A nanobody against a Methylorubrum tail assembly chaperone

The target was a tail assembly chaperone from Methylorubrum, or possibly one domain of it: MKLSALKTDTTNTQGRWVGQIPGLGDLRLKVRPAGNADHRRRLDELLRAVPRADRLRGLAPEKQREIEAEAILDAVLFGWDGVEGDGTIGAADQPLPFERETAKALLTDPAYQMLRDAVDWAADAVAVEAQQDRNDDEGNS

The starting binder was a nanobody of 113 residues: DVQLQASGGGSVQAGGSLRLSCVASQNLSEFPLLGWYRQVPGSQRERVALILDDKTAYAGSVEGRFTISRDNAKNSIYLQMNNLKPEDSAVYYCRAFLKGYYWGQGTQVTVSS

Structure prediction before any mutation:
């Protein structure tokens, strides 16, 4: 029995590092699986906190992006590697630390839609891999 | 850029089946991630099924009833929906990732009791 077969998989609660994101070079993101229960619960909580009148009219796009970014940071995205500052956000050509305030600003800003897409892709990839691993453990084909 | 055209929606009684199709404007073999999502008005869009390369994943509510597949020769993604339930009623969207996400137009599925 190999030791690795005895190790508890904590991907669902702690996430995992995902690299080789299509078109994004050396970027790596630490993410939990897409569709995890904490993400759904947190998004529902944030939406319910919006006044009913605003919900019925439809949220402004910026508010919608802010709510989504907050939920992502609470339940999906826990780290990045391979992001460099540009002199305005972080020091030019230096690693940009993963910090909640910085991450929320970038995830909310439509100019950084590619980061949002990368997070979604990485979380989807983790979810597919996790389901495949569960199916293999159950003996399904 | 990339255009996705979903079709195959309609009305069906509970227990029935439908097959959704989504045709891409580019060769699907270039897309590492393909999927189907659904949305009921006033609710968040929810993941239904994904293909990542040769692996698939499903939402728990549809597992065992829905099957995602692709046919690269026809540039098409399919969602076979069996044993449909009223709670499956929604607008269904296909989605693809290639240097960003692209969404298809929705197709309505209505399941009556």

The site was mostly helical. Its main stretch ran from target D117 to Q132, placing the acidic D117, D120 and D124 beside the nonpolar W121, A125 and V128, with the loop residue P22 nearby. The binder's CDR1 and CDR3 loops met the region around target P22 and W121, while CDR2 lay toward V128 and Q131. Numbering is sequential along each chain and follows no antibody scheme. Every structure and effect on binding described here was computed rather than measured.

The starting design served as the initial running best, and the first variant was L50H+F97I. Binder L50 had rested against target D124 and V128, and binder F97 against target P22, D117 and W121. Predicted affinity decreased sharply, and the model could not place the binder reliably. A polar histidine and the loss of an aromatic ring could each have spoiled the packing, but their effects were not separated.

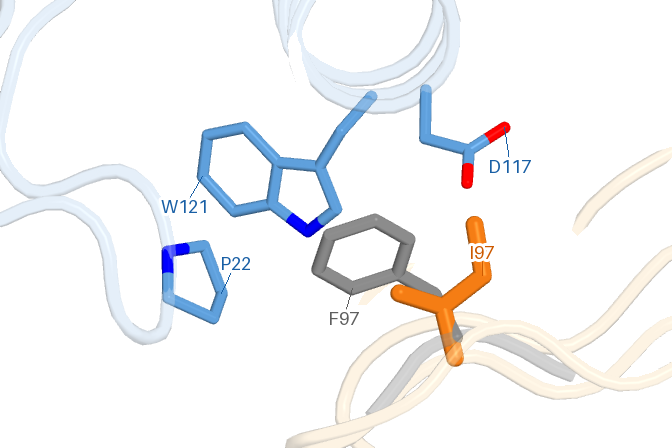
F97I is shown with the old side chain in gray, the new one in orange, and target P22, D117 and W121 in blue. Throughout, dashed lines are the polar contacts of just the one model drawn; the text goes by what most predictions agree on, which may be fewer bonds.

Y101F removed a hydroxyl from CDR3. The tyrosine had lain against target D117, D120 and W121, hydrogen bonding to D124, to the W121 backbone and, through its own backbone, to D117. The mutation was computed to be unfavorable. Phenylalanine only grazed target D117, suggesting that the hydroxyl had helped hold the ring in place.

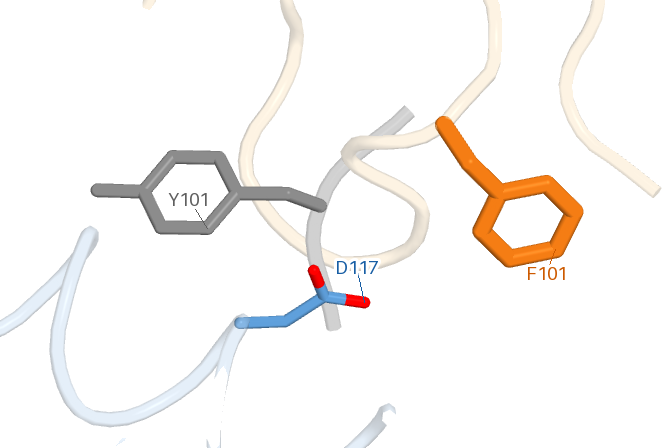
Y101F is shown near target D117, with the old binder laid onto the new pose.

P32L+K99N changed a CDR1 proline that contacted target P22 and a CDR3 lysine that brushed target P22 and M114. This variant was predicted to bind better and became the running best. Binder L32 kept the contact with target P22, binder N99 had no lasting partner, and binder K55 newly reached target V128. Leucine may have fitted the nonpolar surface better, though neither mutation was tested alone.

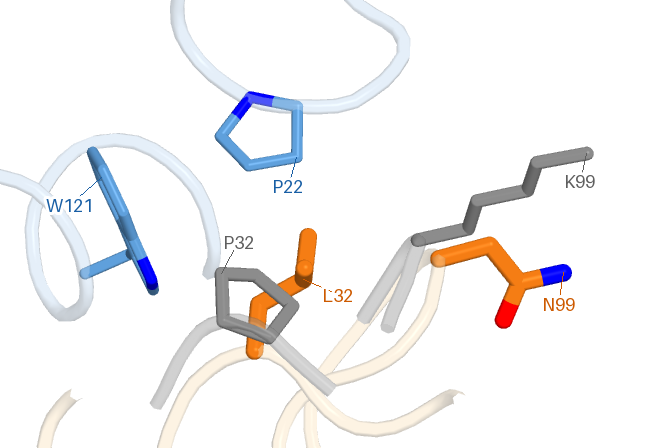
P32L+K99N is shown with target P22 and W121.

Next came L33F+Y101L. Binder L33, in CDR1, had touched target W121 and D124, next to where binder Y101 bonded to target D117 and D124. The result was a large predicted loss, with no dependable model of the complex. Leucine lacked the tyrosine's ring and hydroxyl, and the larger residue at 33 may have added crowding.

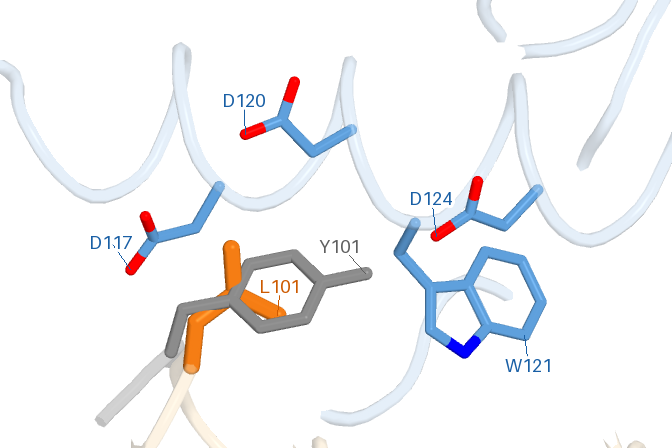
Y101L is shown among target D117, D120, W121 and D124.

D53E lengthened an acidic CDR2 residue that had no consistent contact with the target. Predicted affinity was essentially unchanged, and the mutation was not kept. Glutamate found no partner either, as might be expected when the same charge stays outside the interface.

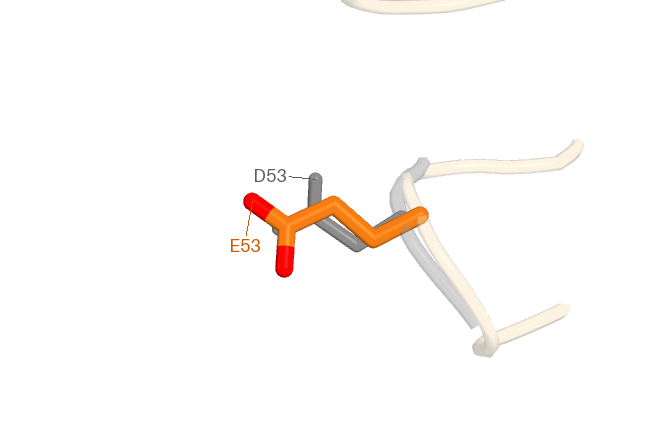
D53E is shown, with no target residue close enough to draw.

G100K put a long, positive side chain on a CDR3 glycine that skimmed target D117. The model found little difference, so glycine stayed. Lysine also made only glancing contact with that aspartate; an opposite charge nearby did not guarantee a salt bridge.

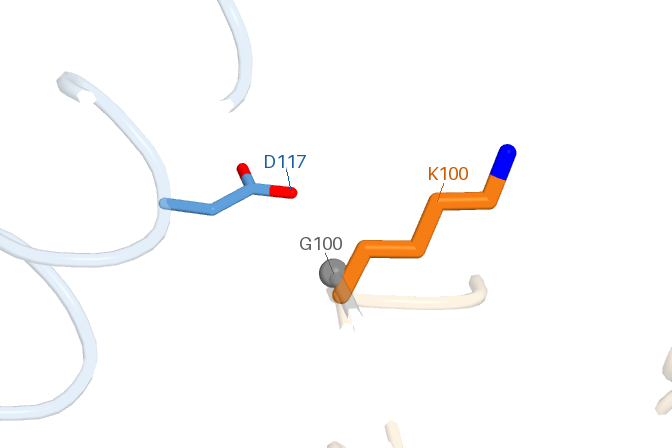
G100K is shown beside target D117.

F97M+Y101L replaced two CDR3 rings, which together had covered target P22, D117, D120 and W121 and bonded to D124. By the model, this variant was far less likely to bind. Methionine still met target D117 and W121, but leucine reached only D117. Binder L32 also lost target P22, and binder Q44 lost a hydrogen bond to target Q64. The missing tyrosine probably mattered, although F97M may have contributed.

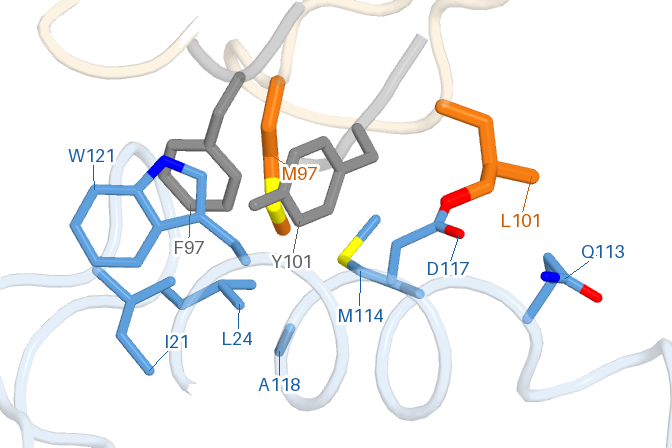
F97M+Y101L is shown with target residues including M114, D117 and W121, with the old binder laid onto the new pose.

T56I made a CDR2 residue at the fringe of target V128 and Q131 more hydrophobic. It was computed to be neutral and was not carried forward. Isoleucine only brushed those residues and target Q132, probably burying too little surface to matter.

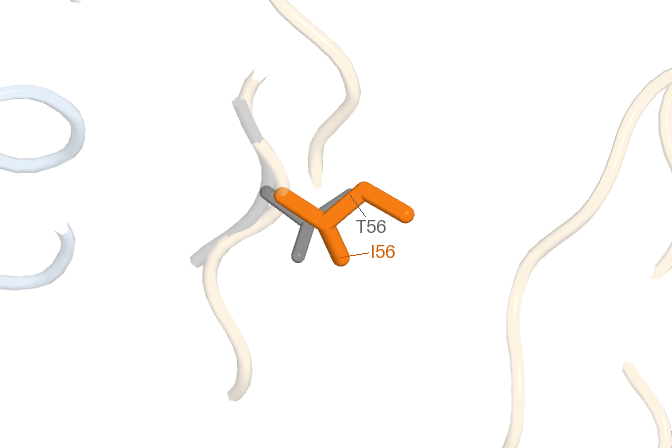
T56I is shown, with no target residue near enough to draw.

L32F+L52F enlarged two binder leucines, the first lying against target P22 and the second against target A125 and V128. Predicted binding stayed about level, and both leucines remained. Each phenylalanine kept the old contacts and also reached target W121. Those added contacts did not explain the flat result.

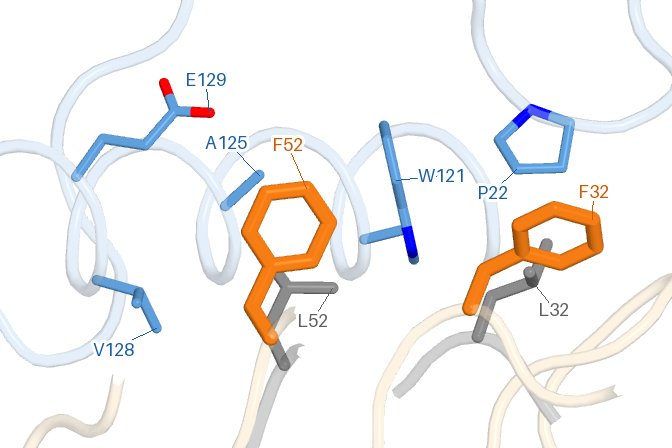
L32F+L52F is shown with target P22, W121, A125, V128 and E129.

Y101N put a short amide in place of the binder ring that spanned target D117, D120, W121 and D124. Predicted affinity decreased greatly. Asparagine touched and hydrogen bonded to target D117 alone. Binder R95 lost its salt bridge to target D120, while binder Q44 picked up a contact with target E68. As a single mutation, this showed the weight of position 101, where polarity without the tyrosine's reach was apparently insufficient.

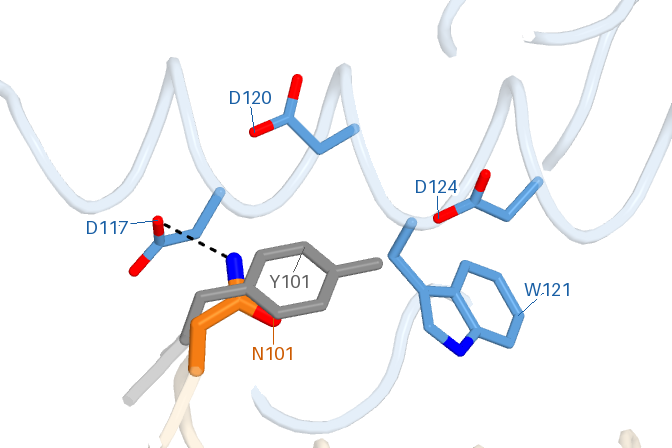
Y101N is shown with target D117, D120, W121 and D124.

G100H+Y101Q altered both the glycine at the edge of target D117 and the tyrosine reaching to target W121 and D124. The pair was computed to be strongly unfavorable. Histidine remained peripheral, while glutamine hydrogen bonded to target D117 and D120 but missed W121 and D124. Binder L52 gained target W121, but binder R95 and Q44 lost their bonds to target D120 and Q64, respectively. New hydrogen bonds seemingly could not replace the ring's fit.

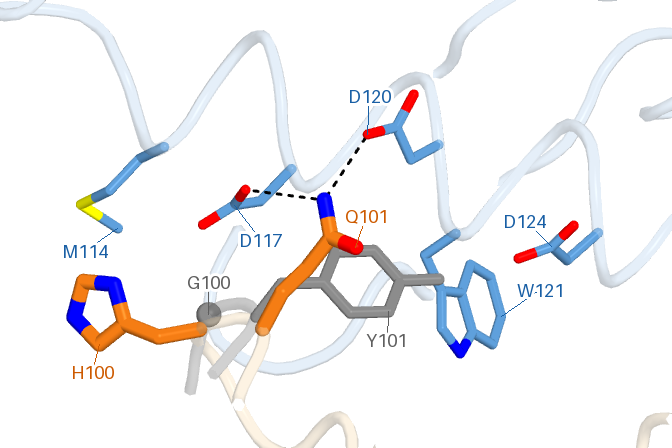
G100H+Y101Q is shown with target M114, D117, D120, W121 and D124.

E30D+D53E exchanged acidic residues in CDR1 and CDR2, neither in regular contact with the target. There was no appreciable predicted gain or loss, and the running best stood. Both replacements stayed clear of the interface and preserved the charge, which probably explained the indifference.

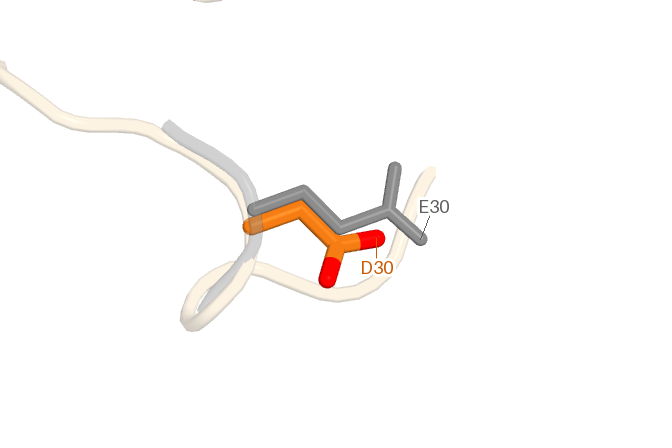
E30D is shown, with no target residue within drawing distance.

Y58M+Y101H replaced two binder tyrosines. Y58 had bonded through its backbone to target Q131, and Y101 had occupied the patch around target W121. The variant was predicted to bind much worse. Methionine kept the backbone bond, whereas histidine contacted target D117 and D120 and bonded to the D117 backbone, losing W121 and D124. Binder Q44 also lost its bond to target Q64. The shorter ring at 101 was the likelier cause.

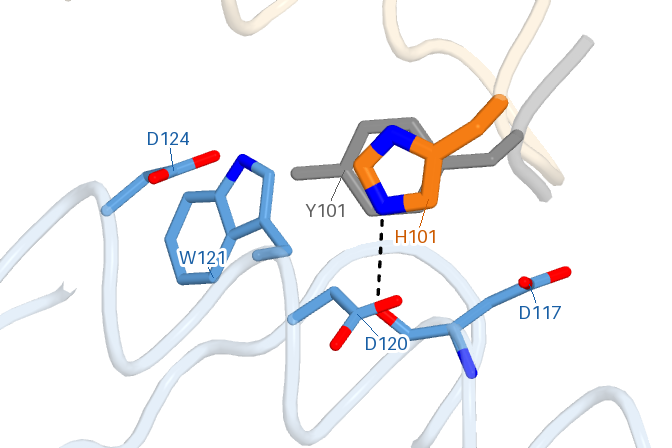
Y101H is shown among target D117, D120, W121 and D124.

A57K+Y101F changed a CDR2 alanine lying against target V128 and Q131 and removed the hydroxyl that bonded to target D124. A predicted loss followed. Lysine added contact with target A127 and a hydrogen bond to Q131, but approached the positive target R134, and binder Y58 lost its backbone bond. Phenylalanine stayed seated this time, lacking only the D124 bond. That missing bond, charge repulsion or both could have been responsible.

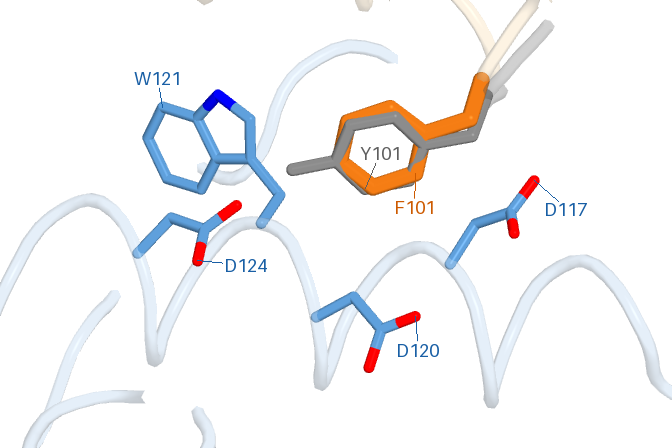
Y101F is shown with target D117, D120, W121 and D124.

Y58Q changed only the CDR2 tyrosine whose backbone bonded to target Q131. Predicted affinity held steady, and the mutation was not adopted. Glutamine made the same bond, consistent with a main-chain interaction that depended little on the side chain.

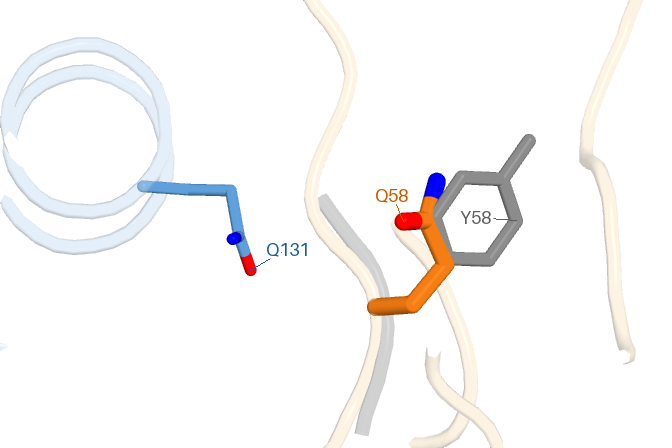
Y58Q is shown beside target Q131.

L33A shortened the CDR1 leucine that sat against target W121 and D124. Predicted affinity increased, making this the running best. Alanine only grazed W121, but binder L52 now reached both target residues, and binder E63 hydrogen bonded to target Q131. Binder Y37 and Y58 gave up their bonds to target D124 and Q131, respectively. Removing bulk may have let the target helix settle more comfortably against CDR2.

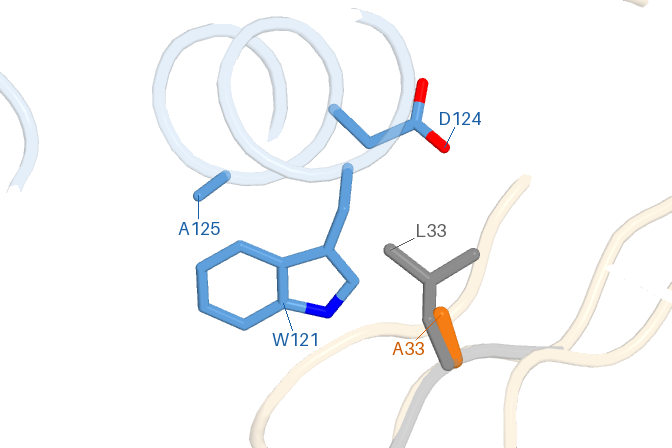
L33A is shown with target W121, D124 and A125.

On that background, Y101R introduced a positive charge where tyrosine still engaged target D117, D120, W121 and D124. The model judged binding far less likely and gave no trustworthy placement. Despite the surrounding aspartates, flexible arginine probably could not reproduce the geometry of a rigid ring tipped with a hydroxyl.

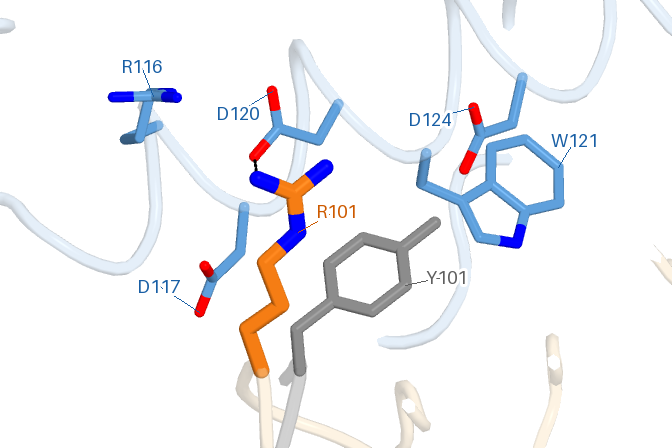
Y101R is shown with target R116, D117, D120, W121 and D124.

L52W enlarged the CDR2 leucine that now touched target W121, D124, A125 and V128. It brought a large predicted loss, and the binder's position became uncertain. Phenylalanine had been tolerated here alongside L32F, before L33A, so tryptophan may have exceeded the available room, or that room may have narrowed.

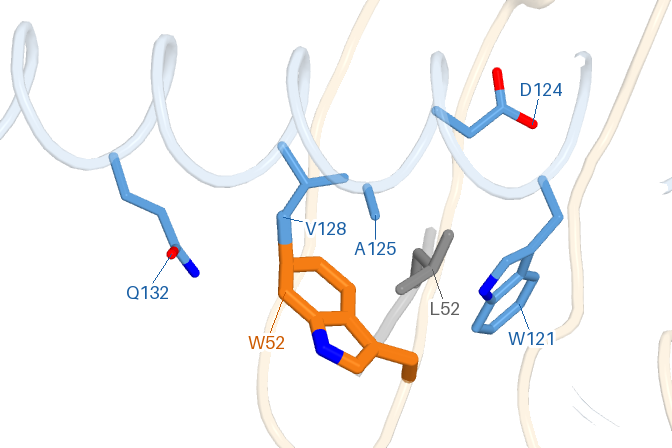
L52W is shown with target W121, D124, A125, V128 and Q132.

The best design overall carried P32L+L33A+K99N, had a confidently modelled interface and was predicted to bind far better than the start: DVQLQASGGGSVQAGGSLRLSCVASQNLSEFLALGWYRQVPGSQRERVALILDDKTAYAGSVEGRFTISRDNAKNSIYLQMNNLKPEDSAVYYCRAFLNGYYWGQGTQVTVSS

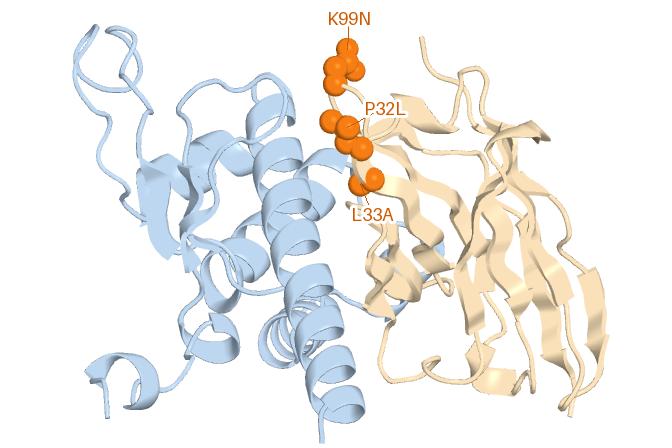
The whole final complex is shown with the target in pale blue, the binder in pale orange and the side chains that differ from the start as orange spheres.

Above all, the predictions favored tyrosine at binder position 101, with its ring against target D117, D120 and W121 and its hydroxyl reaching D124. Every variant that replaced it was predicted to bind worse, those with phenylalanine least severely. In the final model, aromatic binder F97 and nonpolar L32 covered target P22, with F97 also on W121, while positive binder R95, never itself mutated, paired with target D120 and D124.

Farther along the helix, the predictions favored a small residue at binder 33 and moderately sized hydrophobic side chains at 50 and 52 against target V128, supported by binder K55 and A57. They argued against tryptophan at 52 and, less certainly because the mutations came in pairs, against histidine at 50, lysine at 57 or losing the ring at 97. The substitutions tried at binder 30, 53, 56, 58 and 100 offered no predicted gain. By the model, this target rewarded a well-seated tyrosine and uncrowded nonpolar packing more than added bulk or charge.